Side-chain replacements in a nanobody directed at a DUF3768 domain

The target was a DUF3768 domain-containing protein from Pseudomonadota, with the sequence: MTSETTTLIAELNDLFRTTFLTGRVLMTEGVLVLPDHVQTLIVEGVQTFDAFGADNDPFGEHDFGAVTVEGHTVFWKIDYYAPDMIHGSEDPSNPAVTRRVLTIMLAREH

The starting nanobody, numbered sequentially along its chain, was: EVQLLESGGGEVQPGGSLRLSCAASGFTFSSYGMSWYRQAPGKQREWVSTILPSGLTLYAESVKGRFTISRDNAKNTLYLQMSSLRAEDTAVYYCAKPKGKHLVFGADDDGWLYWGQGTLVTVKP

Modelled complex:
């Protein structure tokens, strides 16, 4: 994986995470039973997340992060599938062969 | 059996308004996030809006400020109030419910959602 390819993957992941338009978003039951204002802060926290660093994003793909909202630790993660939604994508930098899934979940559900 | 029945589509002039309804049955409506999608002729189905069980609303950028999603849990009904309609809003509109207890929305994937039959909205030139 080249540095230019990694940058493109991160850009595609950032576009998806901030807009929800270019892939499927899944919110777990654990998130959905939290109080209304907590869910609002979680969605906003995921969409505005920018705290990528060597410790949490060692490959630079911007495909995982954590937000803490009123004592709840929430993970978000992007997975790359082939169009069959069974196998992994052959090239996550190519949207034509990639189906992205963003999962928003409690840390204890991971 | 999950059933979703959309209604309220029709023909409208540009700038006009329509209110779509989706009657839901076969599940505990208030426990699920619900979505609207649309499919214009020759195009892929696209996400329009989602309302969470909490009442939080999410919108695709192309419809923000013009469309309002809402729900009436006592009537098991999902609504989409559309205003300032444009020719590009012409599409079949679908009500969607996630198959599992997770909320699912965004890009179309028939494997994770139940769909209604759709209701046609035509915005005349």
């Amino acid at each position: 994986m080249t540095s230019e390819t990694t940058t493109l993957i991160a850009e595609l992941n950032d576009l998806f995470r901030t807009t929800f338009l270019t892939g499927r978003v899944l919110m777990t039951e654990g998130v959905l039973v939290l109080p209304d204002h907590v869910q609002t802060l979680i969605v906003e926290g995921v969409q505005t997340f920018d705290a990528f660093g060597a410790d949490n994003d060692p490959f630079g793909e911007h495909d995982f992060g954590a937000v803490t909202v009123e004592g709840h630790t929430v993970f978000w993660k992007i997975d790359y599938y082939a169009p069959d939604m069974i196998h992994g994508s052959e090239d996550p930098s190519n949207p034509a062969v990639t189906r992205r899934v963003l999962t928003i979940m409690l840390a204890r559900e991971h | 059996e999950v059933q979703l029945l959309e209604s309220g589509g029709g023909e409208v002039q540009p700038g006009g308004s329509l209110r779509l309804s989706c009657a839901a049955s076969g599940f505990t409506f208030s426990s699920y996030g619900m979505s609207w999608y649309r499919q214009a002729p020759g195009k892929q189905r696209e996400w329009v809006s989602t309302i969470l069980p909490s009442g939080l609303t999410l919108y695709a950028e192309s419809v923000k400020g013009r469309f309002t999603i809402s729900r009436d849990n006592a009537k098991n009904t999902l609504y989409l109030q559309m205003s300032s309609l444009r020719a590009e809003d012409t599409a079949v509109y679908y009500c969607a419910k996630p198959k599992g207890k997770h909320l699912v929305f965004g890009a179309d994937d028939d494997g994770w959602l139940y769909w209604g039959q759709g209701t046609l909205v035509t915005v005349k030139p």

Every structure and binding outcome described here was computed, and none was measured.

The first mutant carried F105Y in the binder's CDR3, where F105 packed against target F20, V25 and M27 and formed a backbone hydrogen bond with V25. The prediction classified it as strongly affinity-reducing, and the starting design was retained. No reliable bound structure emerged. Tyrosine adds only a hydroxyl, which was probably costly to bury among these nonpolar side chains.

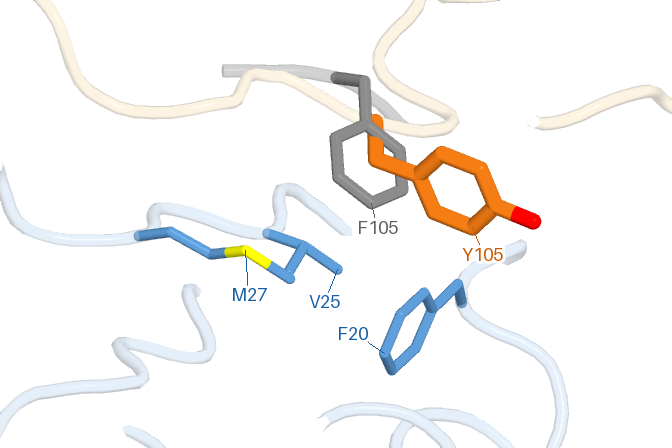
F105Y is shown with the old side chain in gray, the new one in orange and target F20, V25 and M27 in blue. Here and below, any dashes link polar atoms that lie close in one sampled model; the text goes by what most predictions agree on, which may be fewer bonds.

In CDR2, L56Y replaced a leucine that rested on Q39 and T40 in a target helix. This mutant was predicted to bind far worse than the starting design. Its position on the target was uncertain, so contacts could not explain the loss, although the larger ring may have been hard to fit against the helix.

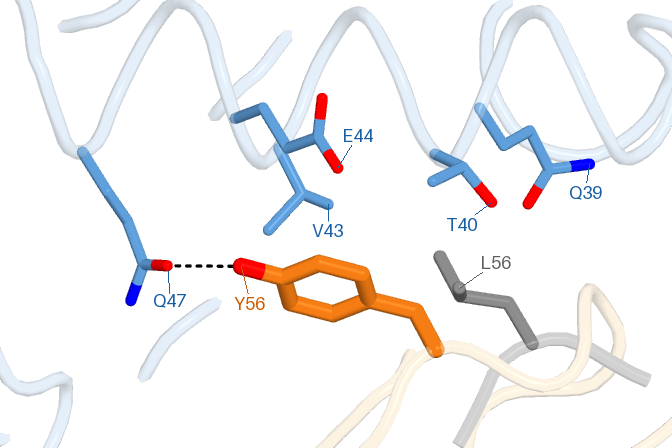
L56Y is shown beside target Q39, T40, V43, E44 and Q47.

The replacement L58I altered a CDR2 residue that only grazed target V43. When it was applied, binding was expected to weaken relative to the starting design. The complex could not be modelled with confidence. Since the two side chains match in size, the likelier cause was shape, as isoleucine branches closer to the backbone.

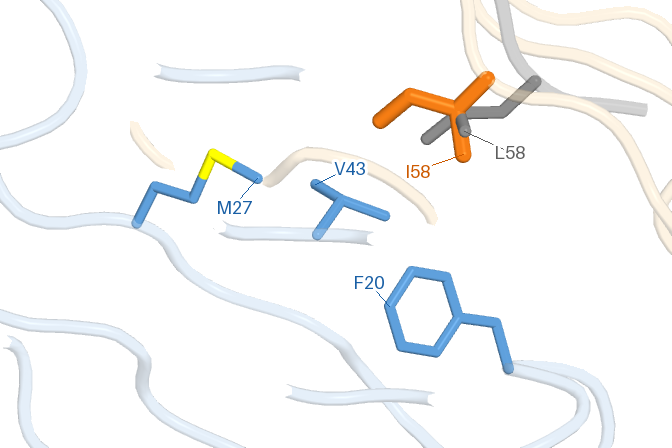
L58I is shown with target F20, M27 and V43.

F105Q exchanged the binder ring that lay against target F20, V25 and M27 for a flexible amide. Under this replacement, predicted binding was far worse than that of the starting design. No dependable pose was obtained. As with tyrosine, a polar group seemed poorly suited to this hydrophobic patch, and here the aromatic surface was lost as well.

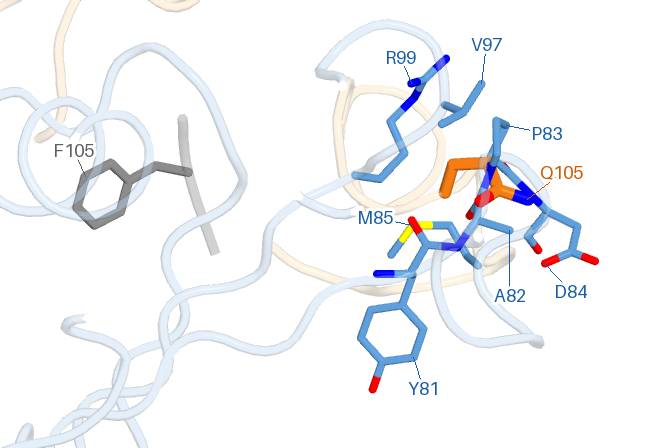
F105Q is laid onto the earlier design's pose, with target Y81, A82, P83, D84, M85, V97 and R99 drawn.

L103F enlarged a CDR3 leucine that packed against target M27 and L32 and was hydrogen-bonded to M27, backbone to backbone. Introducing it was predicted to lower binding, and the starting design was again kept. F103 preserved the backbone bond and the L32 contact but no longer packed against M27, while binder D109 gained a salt bridge to target R99. Leucine apparently fitted the site better than a flat ring did.

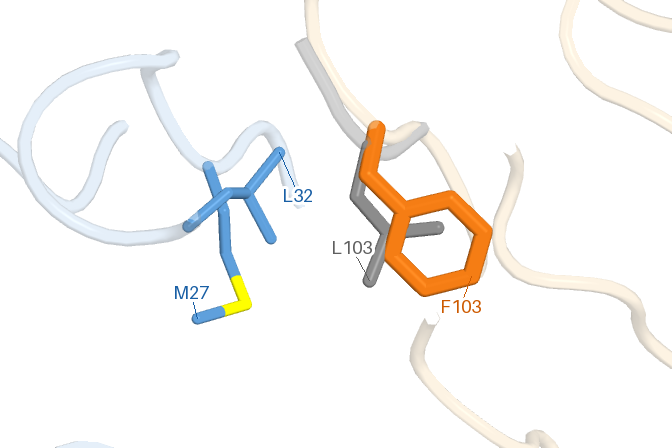
L103F is shown with target M27 and L32.

Binding was next evaluated for K101N, at a CDR3 lysine that lay against target E29. In the prediction it neither helped nor hurt, and it was not carried forward. N101 merely brushed target E29 and L32, and the salt bridge from binder D109 to target R99 appeared again. Either the lysine contributed little or the new bridge offset its loss.

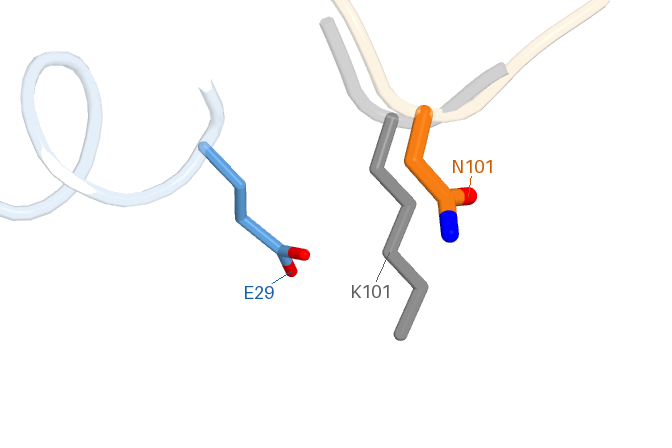
K101N is shown beside target E29.

D109N removed the charge from a CDR3 aspartate in marginal contact with target R24. The mutant was classified computationally as affinity-neutral, leaving the starting sequence as the best design so far. N109 packed against and hydrogen-bonded to R24, and binder W47 gained contact with target F20. These additions may only have balanced the loss of a negative charge near the target's arginines.

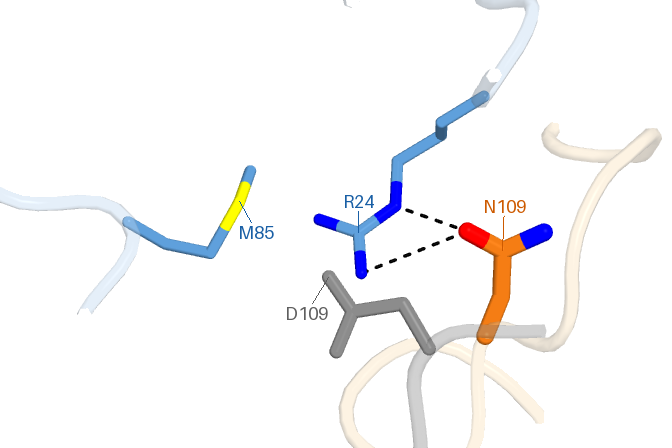
D109N is shown with target R24 and M85.

D109L placed a leucine at the same binder position, where aspartate had just reached target R24. This variant was predicted to bind far worse than the starting design, and its bound arrangement remained unresolved. Because asparagine had been tolerated, loss of charge alone was an unlikely cause. The bulky nonpolar side chain may instead have disturbed the loop.

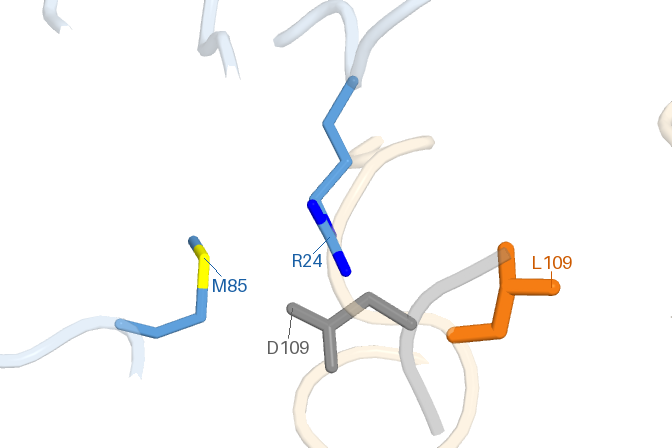
D109L is laid onto the earlier design's pose, beside target R24 and M85.

In CDR2, L52R replaced a leucine that packed against target M27 and L32. When it was applied, binding was expected to strengthen greatly, and the mutant became the best design so far. R52 gave up M27, kept L32 and formed a hydrogen bond to target Q39. Binder L56 shifted from target T40 to D36, against which binder S54 ceased to pack. Arginine plausibly suited this boundary between nonpolar and polar surface, with a long stem for packing and a tip for hydrogen bonding.

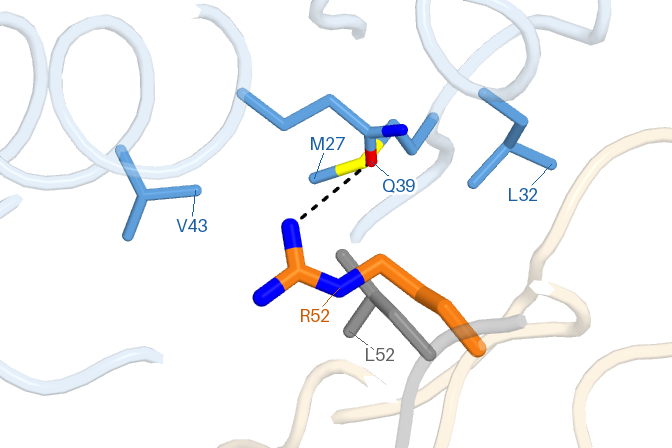
L52R is shown with target M27, L32, Q39 and V43.

R52F then exchanged that binder arginine, with its contacts to target L32 and Q39, for an aromatic ring. Under this replacement, modelled binding was worse, and arginine was retained. F52 packed against target M27, L32 and V43, binder L56 returned from target D36 to T40, and binder L58 reached target F20. The added hydrophobic packing apparently did not compensate for losing arginine's charged, hydrogen-bonding tip.

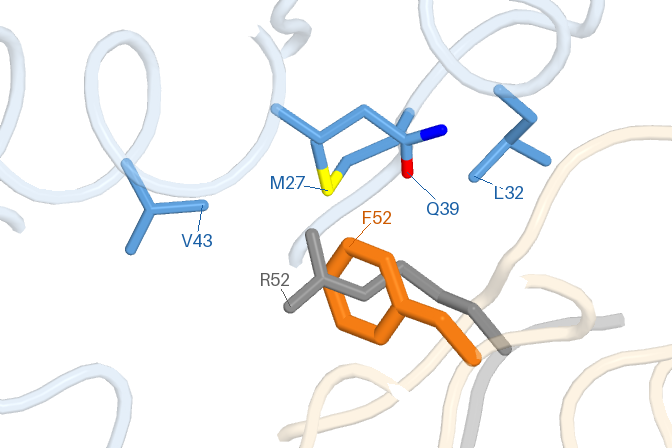
R52F is shown with target M27, L32, Q39 and V43.

L103N put a small amide in place of the binder leucine that touched target M27 and L32. Introducing it was predicted to lower binding sharply relative to the L52R design, and it was not kept. The mutant could not be placed reliably on the target. Together with L103F, this suggested that the position needed both the hydrophobicity and the shape of leucine.

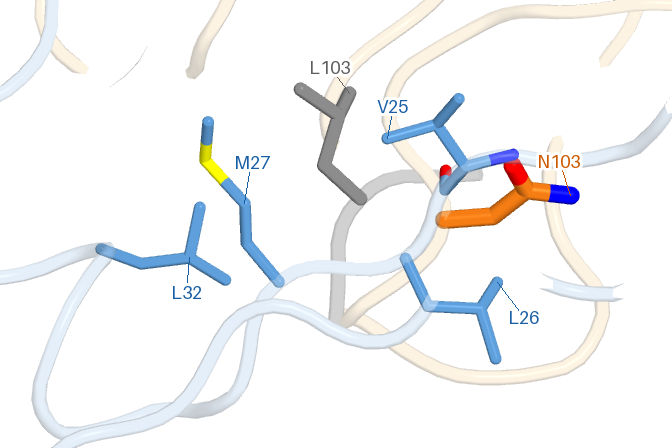
L103N is shown with target V25, L26, M27 and L32.

Binding was then evaluated for D109P, at an aspartate that in the L52R design packed against target R99 and formed a salt bridge with it. The replacement helped predicted binding and joined L52R in the best design so far. P109 only skimmed target R24, while binder D108 took over the bridge to R99 and binder H102 lost its packing against target L26. Proline may have held the loop in a favorable shape, a backbone restraint that neither asparagine nor leucine offers, although both were tried before L52R was present.

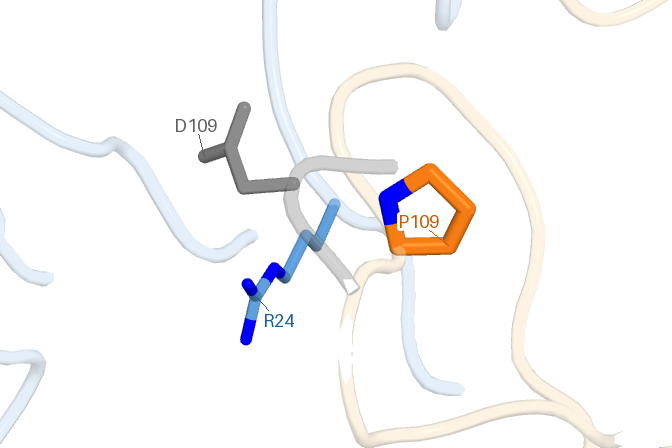
D109P is shown near target R24, with the old binder laid onto the new pose.

F105I replaced the CDR3 phenylalanine, which now packed against target F20 and V25 and retained its backbone bond to V25. The prediction classified this mutant as strongly affinity-reducing against the best design so far, and it was set aside. It yielded no trustworthy complex. Since isoleucine is also nonpolar, the three replacements at this position together implied a preference for an aromatic ring without a polar substituent.

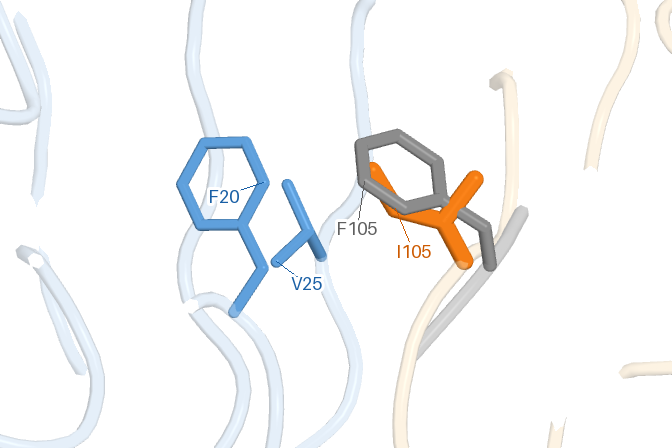
F105I is shown with target F20 and V25.

H102K changed a CDR3 histidine that leaned on target T28. This variant was predicted to bind about as well as the best design so far, which kept its histidine. K102 still packed against T28, suggesting that either side chain could supply this contact. Binder W47 lost its packing against target F20, and binder R52 its hydrogen bond to target Q39, so neither interaction appeared indispensable here.

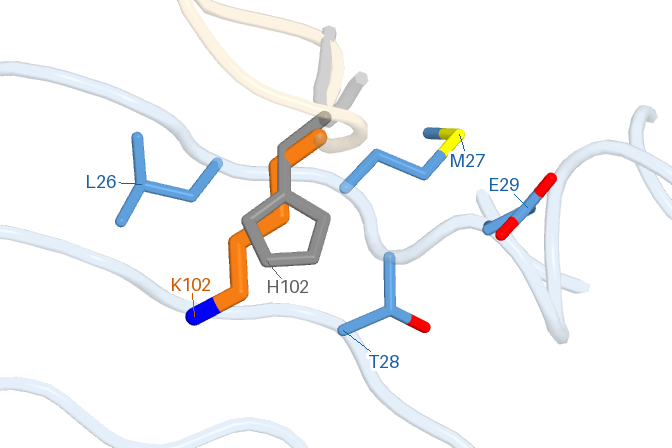
H102K is shown with target L26, M27, T28 and E29.

R52N shortened and neutralized the CDR2 side chain that packed against target L32 and bonded to Q39. When it was applied, binding was expected to weaken greatly, so arginine stayed. N52 still bonded to Q39 but lost L32, while binder W47 lost target L21 and binder F105 gained target M27. The hydrogen bond alone thus seemed insufficient. Arginine probably outperformed leucine, phenylalanine and asparagine by combining reach and packing with a charged end.

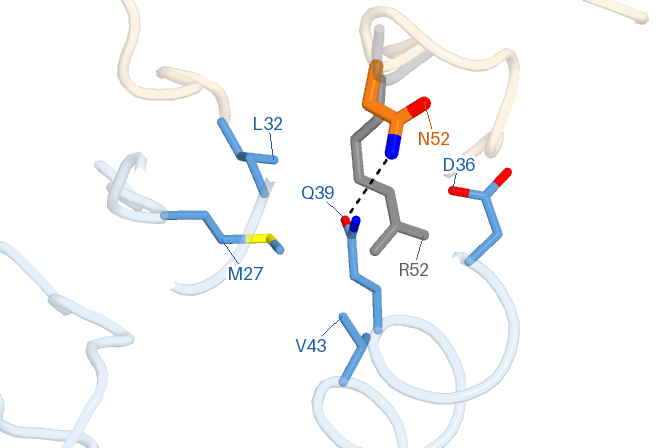
R52N is shown with target M27, L32, D36, Q39 and V43.

W112L reduced the size of a CDR3 residue that lay against target R24 and L26. Under this replacement, predicted binding was better, and the mutant became the best design so far. L112 packed against R24 alone, binder A107 lost contact with target T22, and binder D108 lost its salt bridge to target R99. These losses did not explain the gain, though the smaller side chain may have let the loop settle with less strain.

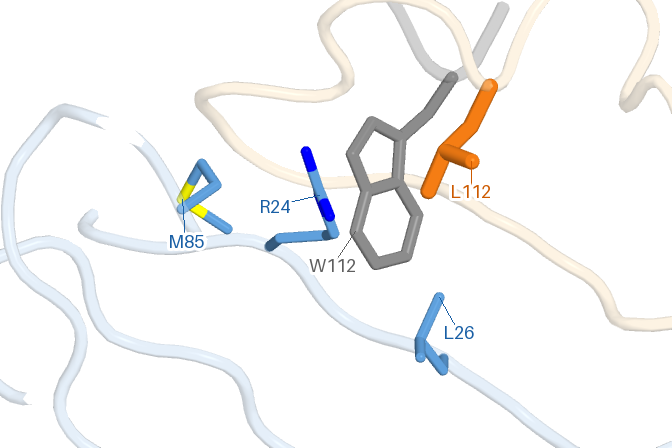
W112L is shown with target R24, L26 and M85.

The best design overall combined L52R, D109P and W112L. It had a confidently modelled interface and was predicted to bind far better than the starting nanobody. Its sequence was: EVQLLESGGGEVQPGGSLRLSCAASGFTFSSYGMSWYRQAPGKQREWVSTIRPSGLTLYAESVKGRFTISRDNAKNTLYLQMSSLRAEDTAVYYCAKPKGKHLVFGADPDGLLYWGQGTLVTVKP

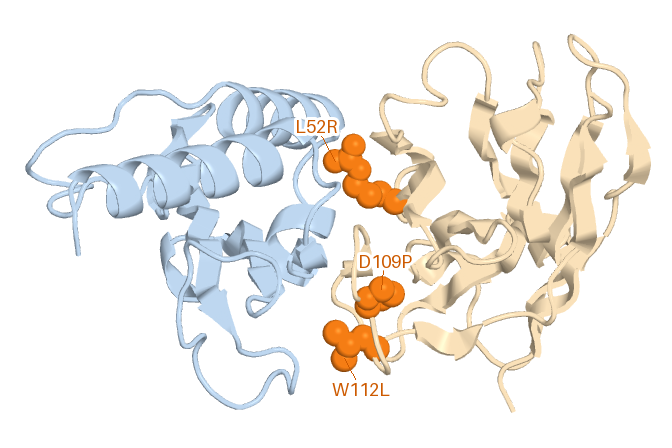
The whole final complex is shown with the target in pale blue, the binder in pale orange and the side chains that differ from the start as orange spheres.

Taken together, the predictions favored a binder whose CDR3 ran along the target strand from G23 to M27, held by backbone hydrogen bonds from L103, F105, A107 and D108. They favored phenylalanine at binder position 105, against target F20 and V25, and leucine at 103, against target M27 and L32. In CDR2 they favored arginine at 52, spanning target L32 and Q39, with leucines at 56 and 58. Framework W47 covered target F20 and L21, and binder S54 hydrogen-bonded to target D36, but neither was varied. Proline was preferred at binder position 109 and leucine over tryptophan at 112, while 101 and 102 each tolerated the polar alternative tried.

The predictions disfavored polar or aliphatic substitutes for binder F105, a ring or a short amide at 52 or 103, tyrosine at 56, isoleucine at 58 and leucine at 109. Additional contacts were a poor guide to predicted affinity, which appeared to depend more on how well each side chain's shape and polarity matched its site.